# Designing a minibinder against FabZ

A phenylalanine flanked by prolines on a loop is the landmark of this site on FabZ, a 3-hydroxyacyl-[acyl-carrier-protein] dehydratase, here from Planctomycetota. All structures and binding effects below are computed, not measured.

Target sequence, possibly a single domain: MRYRQLDKITELVPGSKLVATRTLRADEDYLLDHFPRFPVMPGVMMLEALHQAAIWMIRTGDRFESPLIVLHEAKSVKFGDFLTPGETLQITAELIKTDGSLITVKATAAKGDRTTVSARLVMKKQSTGDDARLGTDAYIRERIKKQFTELFGDQFSLDEASTTA

Starting binder, 72 residues: MKKVTKEELKKMASFMGDNGPIEVYLRKFKILVEAMDDEDLKFYGRKVVNFSKKNGYPEEMIEFLKEFFGLN

Structure prediction before any mutation:
């Protein structure tokens, strides 16, 4: 199961900045108390929200060409508090620098003026393998574009999210 | 800085049972805690332990978490 952490994108500068919102629902699977979920999951899901914001920011800057964007390193994770059901976070991902395939992103989640989690994320753009794997990268690129449209097409069209400056 | 061992990951997995893709969750958890300094790790750990007590998690799991996060 994939935990989707971004409800909608409210600001997008392709490859440079992404702002999204996330409202925690009481009925989310990892919050249901009758399952023996590991109690670290709320914090893990907040980091996942920062990850998803960074991934989508980078994807838009690269016209969705990289089939894989993986977390190479996380730095300076600061944790303020857990989110309670009904609360809404604003999640911001901003480009700090690019070094070849490595992209450093400052990512924060905040409730109003209070930061609940922040991190520097070093992301790495990758292909799925060598050139001998015909079709795999292209298939994944098409899935990623379809996913963007399904999740955020009401806010930004694929063309708007793929336009470079 | 915390370095999560294979033995700690195996113990965590034993508490989670067959609830979905355990390896994905544990990899993300490892990344999270290894990116914290010692003060941040203890602050986060106290939040996790308090949440566990409030929600009636098994005492064995809570004692493991206290040891994992370096709490007394």
């Amino acid at each position: 199961m994939r935990y989707r952490q971004l409800d909608k994108i409210t600001e997008l500068v392709p490859g440079s900045k992404l702002v999204a919102t996330r409202t925690l629902r009481a009925d989310e699977d990892y919050l249901l108390d009758h399952f023996p979920r590991f109690p670290v999951m709320p914090g893990v899901m907040m980091l996942e929200a920062l990850h998803q914001a960074a991934i989508w920011m980078i994807r838009t800057g690269d016209r969705f060409e990289s089939p894989l964007i993986v977390l190479h390193e996380a730095k300076s994770v600061k944790f303020g508090d857990f989110l309670t059901p009904g609360e809404t976070l604003q999640i911001t991902a901003e480009l700090i620098k690019t070094d070849g395939s490595l992209i450093t992103v400052k990512a924060t989640a905040a409730k109003g003026d209070r930061t609940t989690v922040s991190a520097r994320l070093v992301m790495k753009k990758q292909s799925t393998g060598d050139d001998a794997r015909l079709g795999t990268d292209a298939y994944i690129r098409e899935r990623i574009k379809k996913q963007f449209t399904e999740l955020f097409g009401d806010q930004f069209s694929l063309d708007e999210a793929s336009t470079t400056a | 800085m915390k370095k999560v061992t294979k033995e700690e990951l195996k113990k965590m997995a034993s508490f989670m049972g067959d609830n979905g893709p355990i390896e994905v969750y544990l990899r993300k958890f490892k990344i999270l805690v290894e990116a914290m300094d010692d003060e941040d790790l203890k602050f986060y750990g106290r939040k996790v332990v308090n949440f566990s007590k409030k929600n009636g998690y098994p005492e064995e799991m809570i004692e493991f978490l206290k040891e994992f996060f370096g709490l007394n």

That phenylalanine is the target's F38. The site also includes a helix carrying G43, V44 and L47, a strand from L71 to K75, and the loop from S76 to F82. Each mutant is built on the running best and compared with it. Changes always name binder residues.

## The two middle helices

What does L32->E do to binding? It reduces predicted binding. In helix 2, leucine rests against the target's L47, whereas the glutamate mutant cannot be placed reliably. A charge is probably costly on this nonpolar patch.

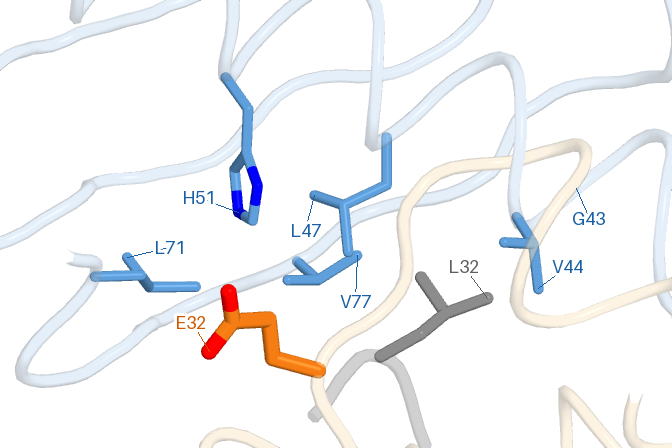
L32->E overlaid on the earlier pose near target V44, L47 and V77, with the old side chain gray, the new one orange and target residues blue. These views use one predicted model apiece and draw its polar contacts as dashes; the text counts only contacts that most of the models share.

Does S52->M bind more tightly or more loosely than the running best? Neither; it is predicted to bind about as well. Both side chains reach from helix 3 to the target's P39, so the extra length finds no new partner. Serine stays.

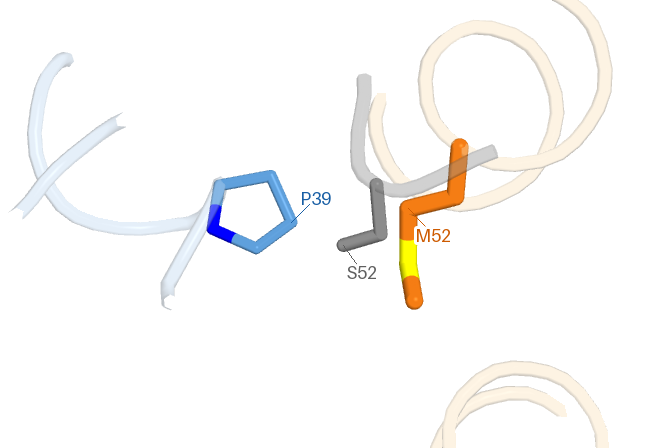
S52->M beside target P39.

How does F51->R affect binding? Favourably: predicted binding improves. In helix 3, phenylalanine lies against the target's P39 and F82. Arginine instead meets P42 and forms salt bridges with the target's D29 and D33, plausibly exploiting acidic groups that a ring cannot pair with. This mutant becomes the running best.

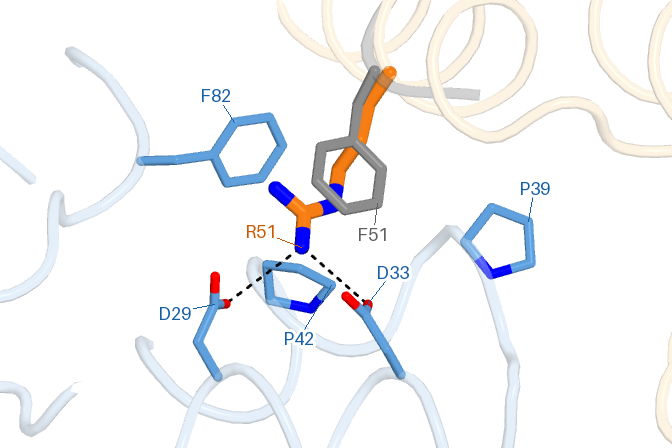
F51->R with target D29, D33, P39, P42 and F82.

## The nonpolar surface and its rim

Does M12->L hold the target more firmly? No, less firmly, the prediction says. Methionine in helix 1 reaches the target's F38, while leucine makes no lasting contact. In this design, the shorter side chain may simply fall short.

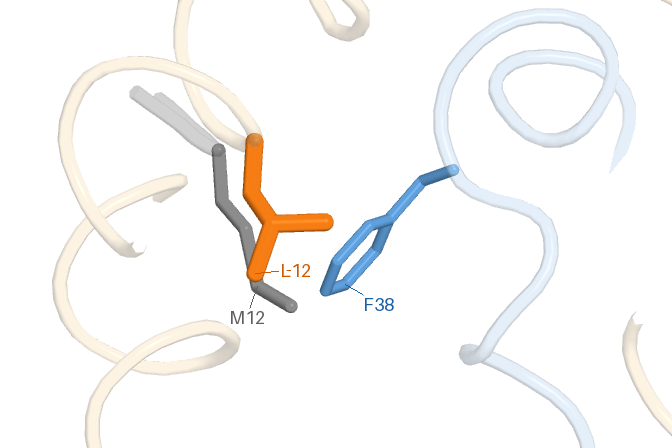
M12->L near target F38.

What follows from F43->K? Predicted binding is essentially unaltered. Like the phenylalanine, this helix 3 lysine lies against the target's F79 and G80, and it adds hydrogen bonds to their backbone. These may just offset the lost ring, and the change is not kept here.

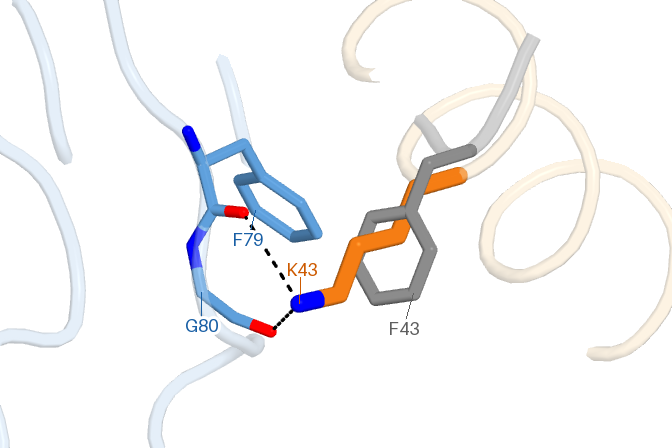
F43->K beside target F79 and G80.

Is binding tighter or looser with L32->I? Looser, as modelled. Leucine now touches the target's G43, L47 and V77, but the isoleucine mutant has no dependable placement. With glutamate also losing here, the position appears to need leucine's shape as well as its nonpolar character.

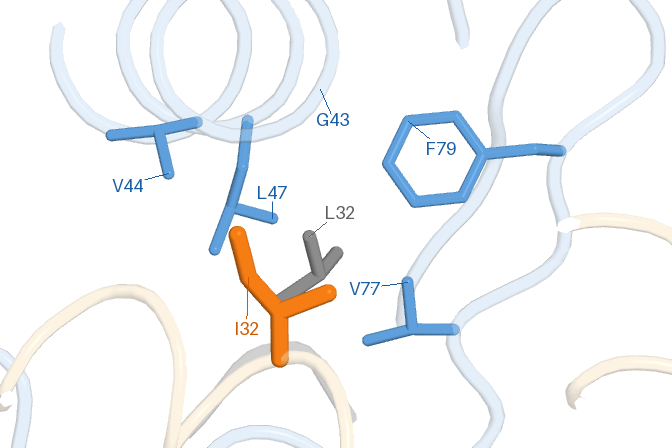
L32->I among target G43, V44, L47, V77 and F79.

What is the effect of F29->P? Very unfavourable: predicted binding suffers greatly. Phenylalanine covers the target's V40 and V44, and with proline the docking becomes uncertain. Proline removes the ring and a backbone hydrogen-bond donor, so it may also distort helix 2.

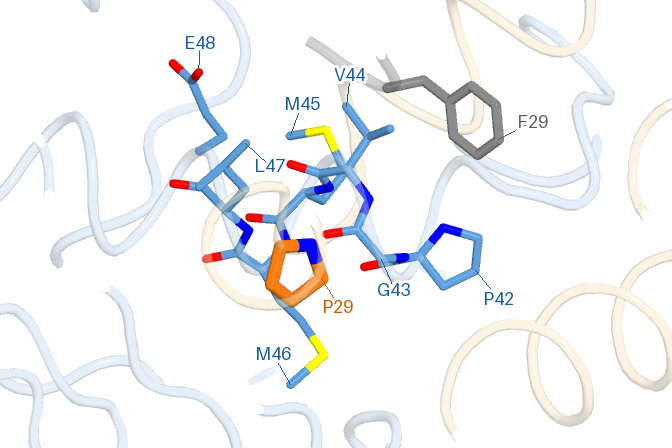
F29->P overlaid on the earlier pose, facing target residues P42 to E48.

Is the target bound more firmly after Y57->S? No, it is expected to be held far less firmly. The tyrosine, in the loop after helix 3, leans on the target's P39, and the serine mutant finds no convincing position. Aromatic rings stack well on proline, and serine probably offers too little surface.

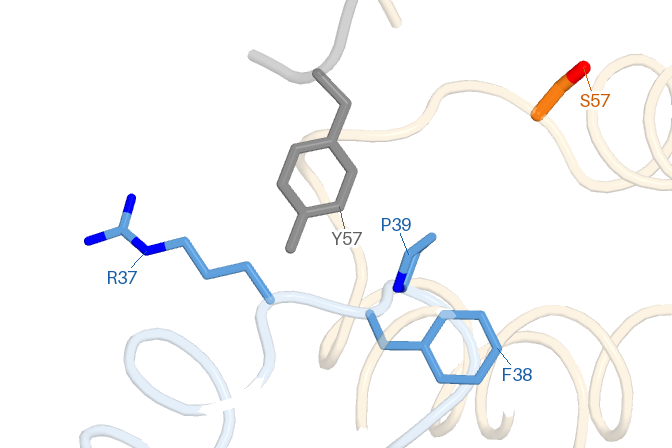
Y57->S overlaid on the earlier pose beside target R37, F38 and P39.

What does V48->A do to binding? Predicted binding falls. Valine in helix 3 fits against the target's P39 and V40, while the alanine mutant's placement is unreliable. Trimming the side chain likely leaves a gap between nonpolar surfaces.

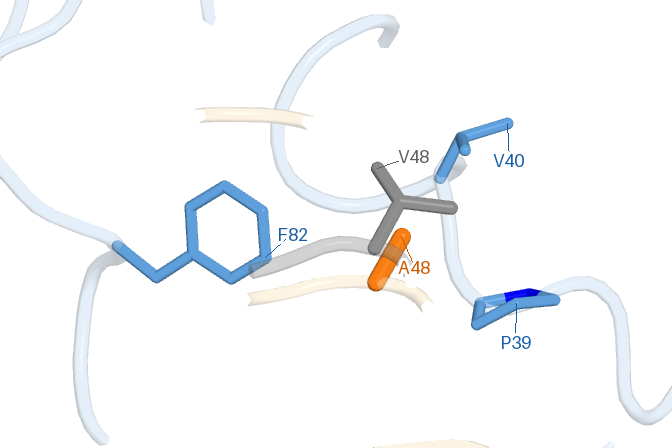
V48->A near target P39, V40 and F82.

## Along the target loop from K78 to F82

Does D40->F tighten or loosen binding? It loosens computed binding sharply. Aspartate, early in helix 3, forms a salt bridge with the target's K78; with phenylalanine, no trustworthy arrangement emerges. A bulky ring may be a poor fit at this polar spot.

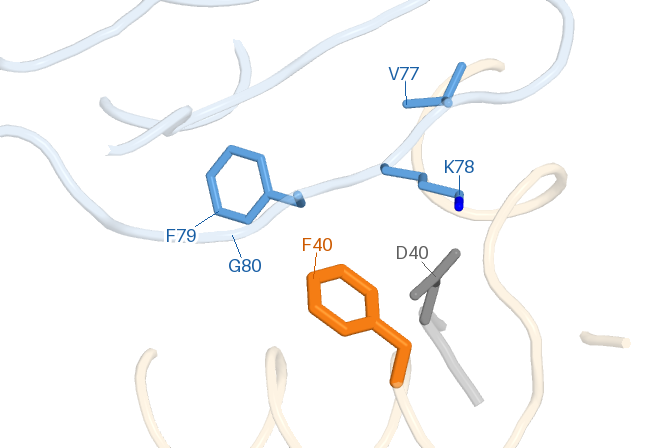
D40->F beside target V77, K78, F79 and G80.

How does K47->H affect binding? The predicted effect is neutral. Lysine in helix 3 lies along the target's F79 and F82 and pairs with D81. Histidine retains only F82, while binder L32 and M36 pick up F79. The salt bridge thus seems dispensable, though lysine stays.

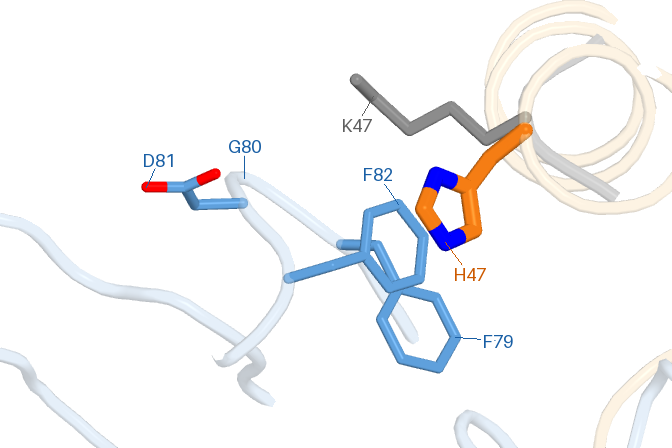
K47->H with target F79, G80, D81 and F82.

Does K47->R give a firmer hold? No, a weaker one is predicted. Arginine keeps the target's D81 and F82 but loses F79. Histidine gave up that contact too without penalty, so these contacts do not readily explain the decline.

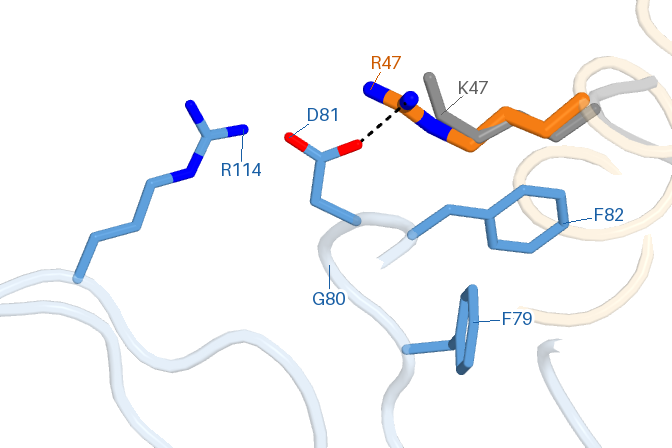
K47->R with target F79, D81, F82 and R114.

What follows from D40->T? Predicted binding is enhanced. Threonine replaces the salt bridge to the target's K78 with simple contact against that residue. Taken with the phenylalanine result, this suggests that compact size matters more than charge here. Elsewhere, binder Y25 gains the target's M45, and binder M12 loses F38. The change is carried forward.

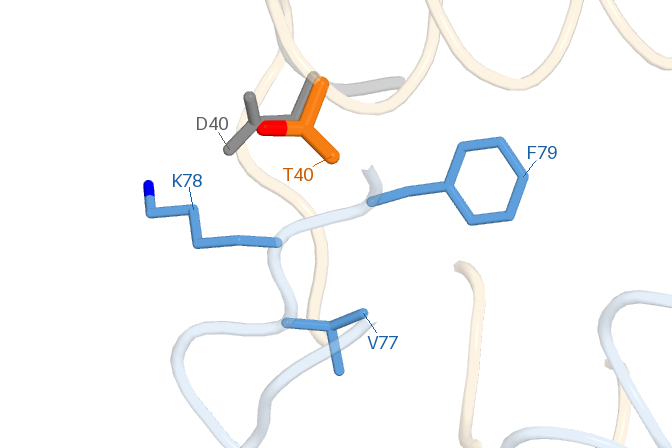
D40->T beside target V77, K78 and F79.

Do M12->L, G17->P and F43->K together bind more tightly or more loosely? More tightly, by prediction, and all three are kept. Binder M12 has no stable contact by now, and leucine only grazes the target's V40. In the loop after helix 1, proline settles against the target's P36, which glycine merely brushed. Lysine keeps the target's G80 but gives up F79.

Proline may stiffen its loop, yet it is never tested alone, and the other changes were tested singly only on an earlier design. None can take individual credit.

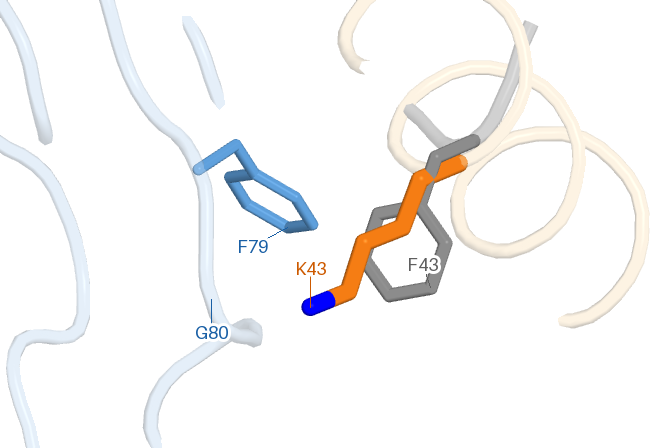
F43->K, one of this mutant's changes, beside target F79 and G80.

## Helix 2 and the target's strand

What is the effect of A35->G? Favourable: modelled binding improves, making this the running best. At the end of helix 2, alanine touches the target's A74, K75 and V77. Glycine gives up that packing but keeps the backbone hydrogen bonds to S76 and V77, while binder I31 gains the target's E73. Losing the methyl group may let the backbones meet more comfortably.

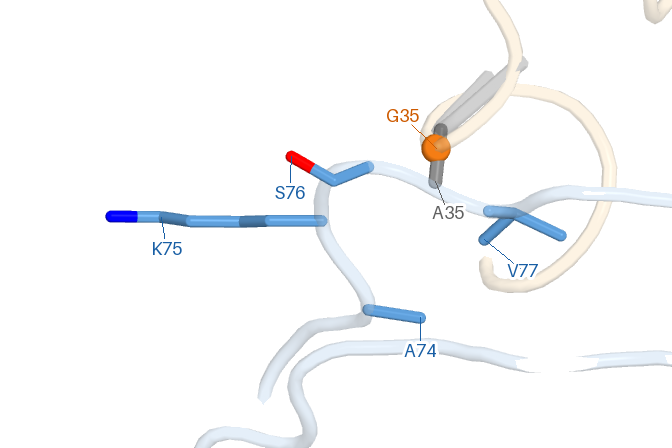
A35->G against target A74, K75, S76 and V77.

Is the target held more firmly with M36->V? No, far less firmly in the prediction. Both side chains touch the target's V77 from the loop after helix 2, so that contact does not explain the drop. Elsewhere some contacts form, but binder P17 loses the target's P36, and binder K28 loses V44 and H51. Valine's branching near the backbone may shift how the binder sits.

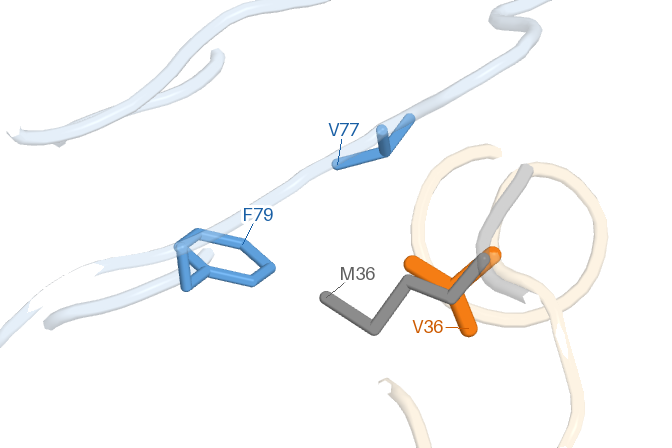
M36->V near target V77 and F79.

What do I31->F, Y44->F and Y57->F do together? They leave predicted binding about the same and are not adopted. In helix 2, F31 keeps the target's L71 and E73 and trades A74 for H72. Binder F44, in helix 3, still meets the target's G43, F79 and F82, and binder F57 still meets R37, F38 and P39. The rings seem to matter more than the tyrosine hydroxyls, although opposing effects could cancel.

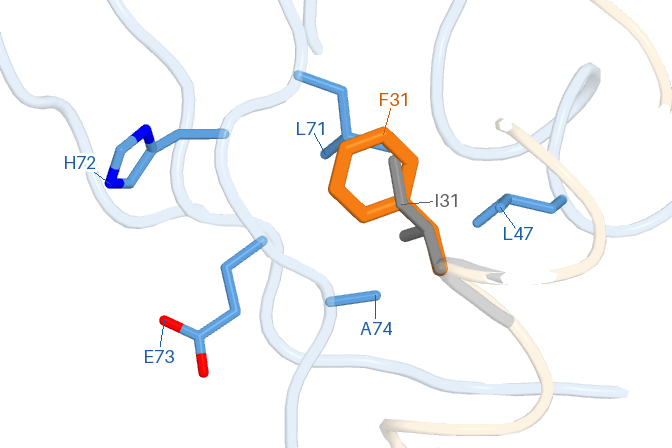
I31->F, one of this mutant's changes, with target L47 and L71 to A74.

Is binding tighter or looser with V24->E? Neither; the computed result is about level. Neither side chain makes lasting contact with the target from this helix 2 position, which probably explains why a charge is tolerated. Valine stays.

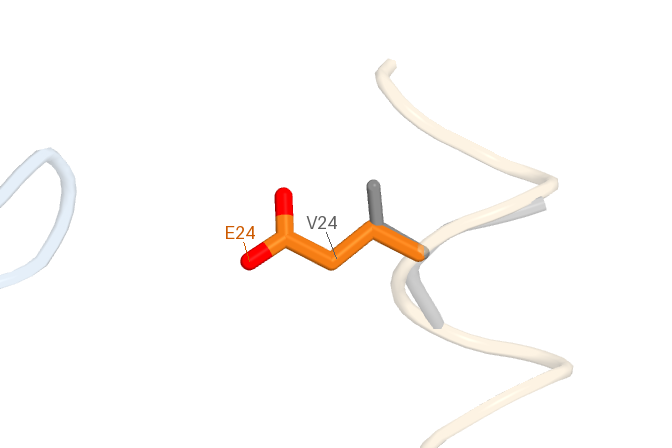
V24->E, with no target residue close enough to be drawn.

## What the target wants

The best design overall is the one completed by A35->G, and it also carries M12->L, G17->P, D40->T, F43->K and F51->R. It is predicted to bind far better than the start, with a confidently modelled interface.

Final sequence: MKKVTKEELKKLASFMPDNGPIEVYLRKFKILVEGMDDETLKKYGRKVVNRSKKNGYPEEMIEFLKEFFGLN

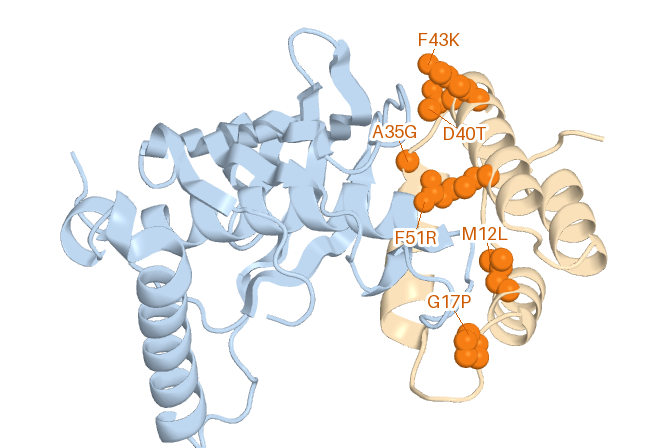
The final complex, with the target pale blue, the binder pale orange and side chains that differ from the start as orange spheres.

The predictions favour a closely fitted nonpolar centre. Binder L32 meets the target's G43 and L47, binder F29 covers V40, and binder V48 and an aromatic ring at 57 rest on P39. Another ring at 44 lies against the target's G43, F79 and F82.

Along the target's strand and the following loop, they favour glycine at binder position 35 for backbone pairing, methionine at 36 and compact threonine at 40. Lysine or histidine serves at 47. Arginine is preferred to phenylalanine at 51, although in the final model it lies against the target's P42 and F82 without its earlier salt bridges. Binder positions 24, 43 and 52 tolerate the alternatives tried.

The predictions argue against glutamate or isoleucine at binder position 32, proline at 29, valine at 36, a bulky ring at 40, arginine at 47 and smaller side chains at 48 or 57. Here, local fit appears to be a better guide than the presence of a salt bridge.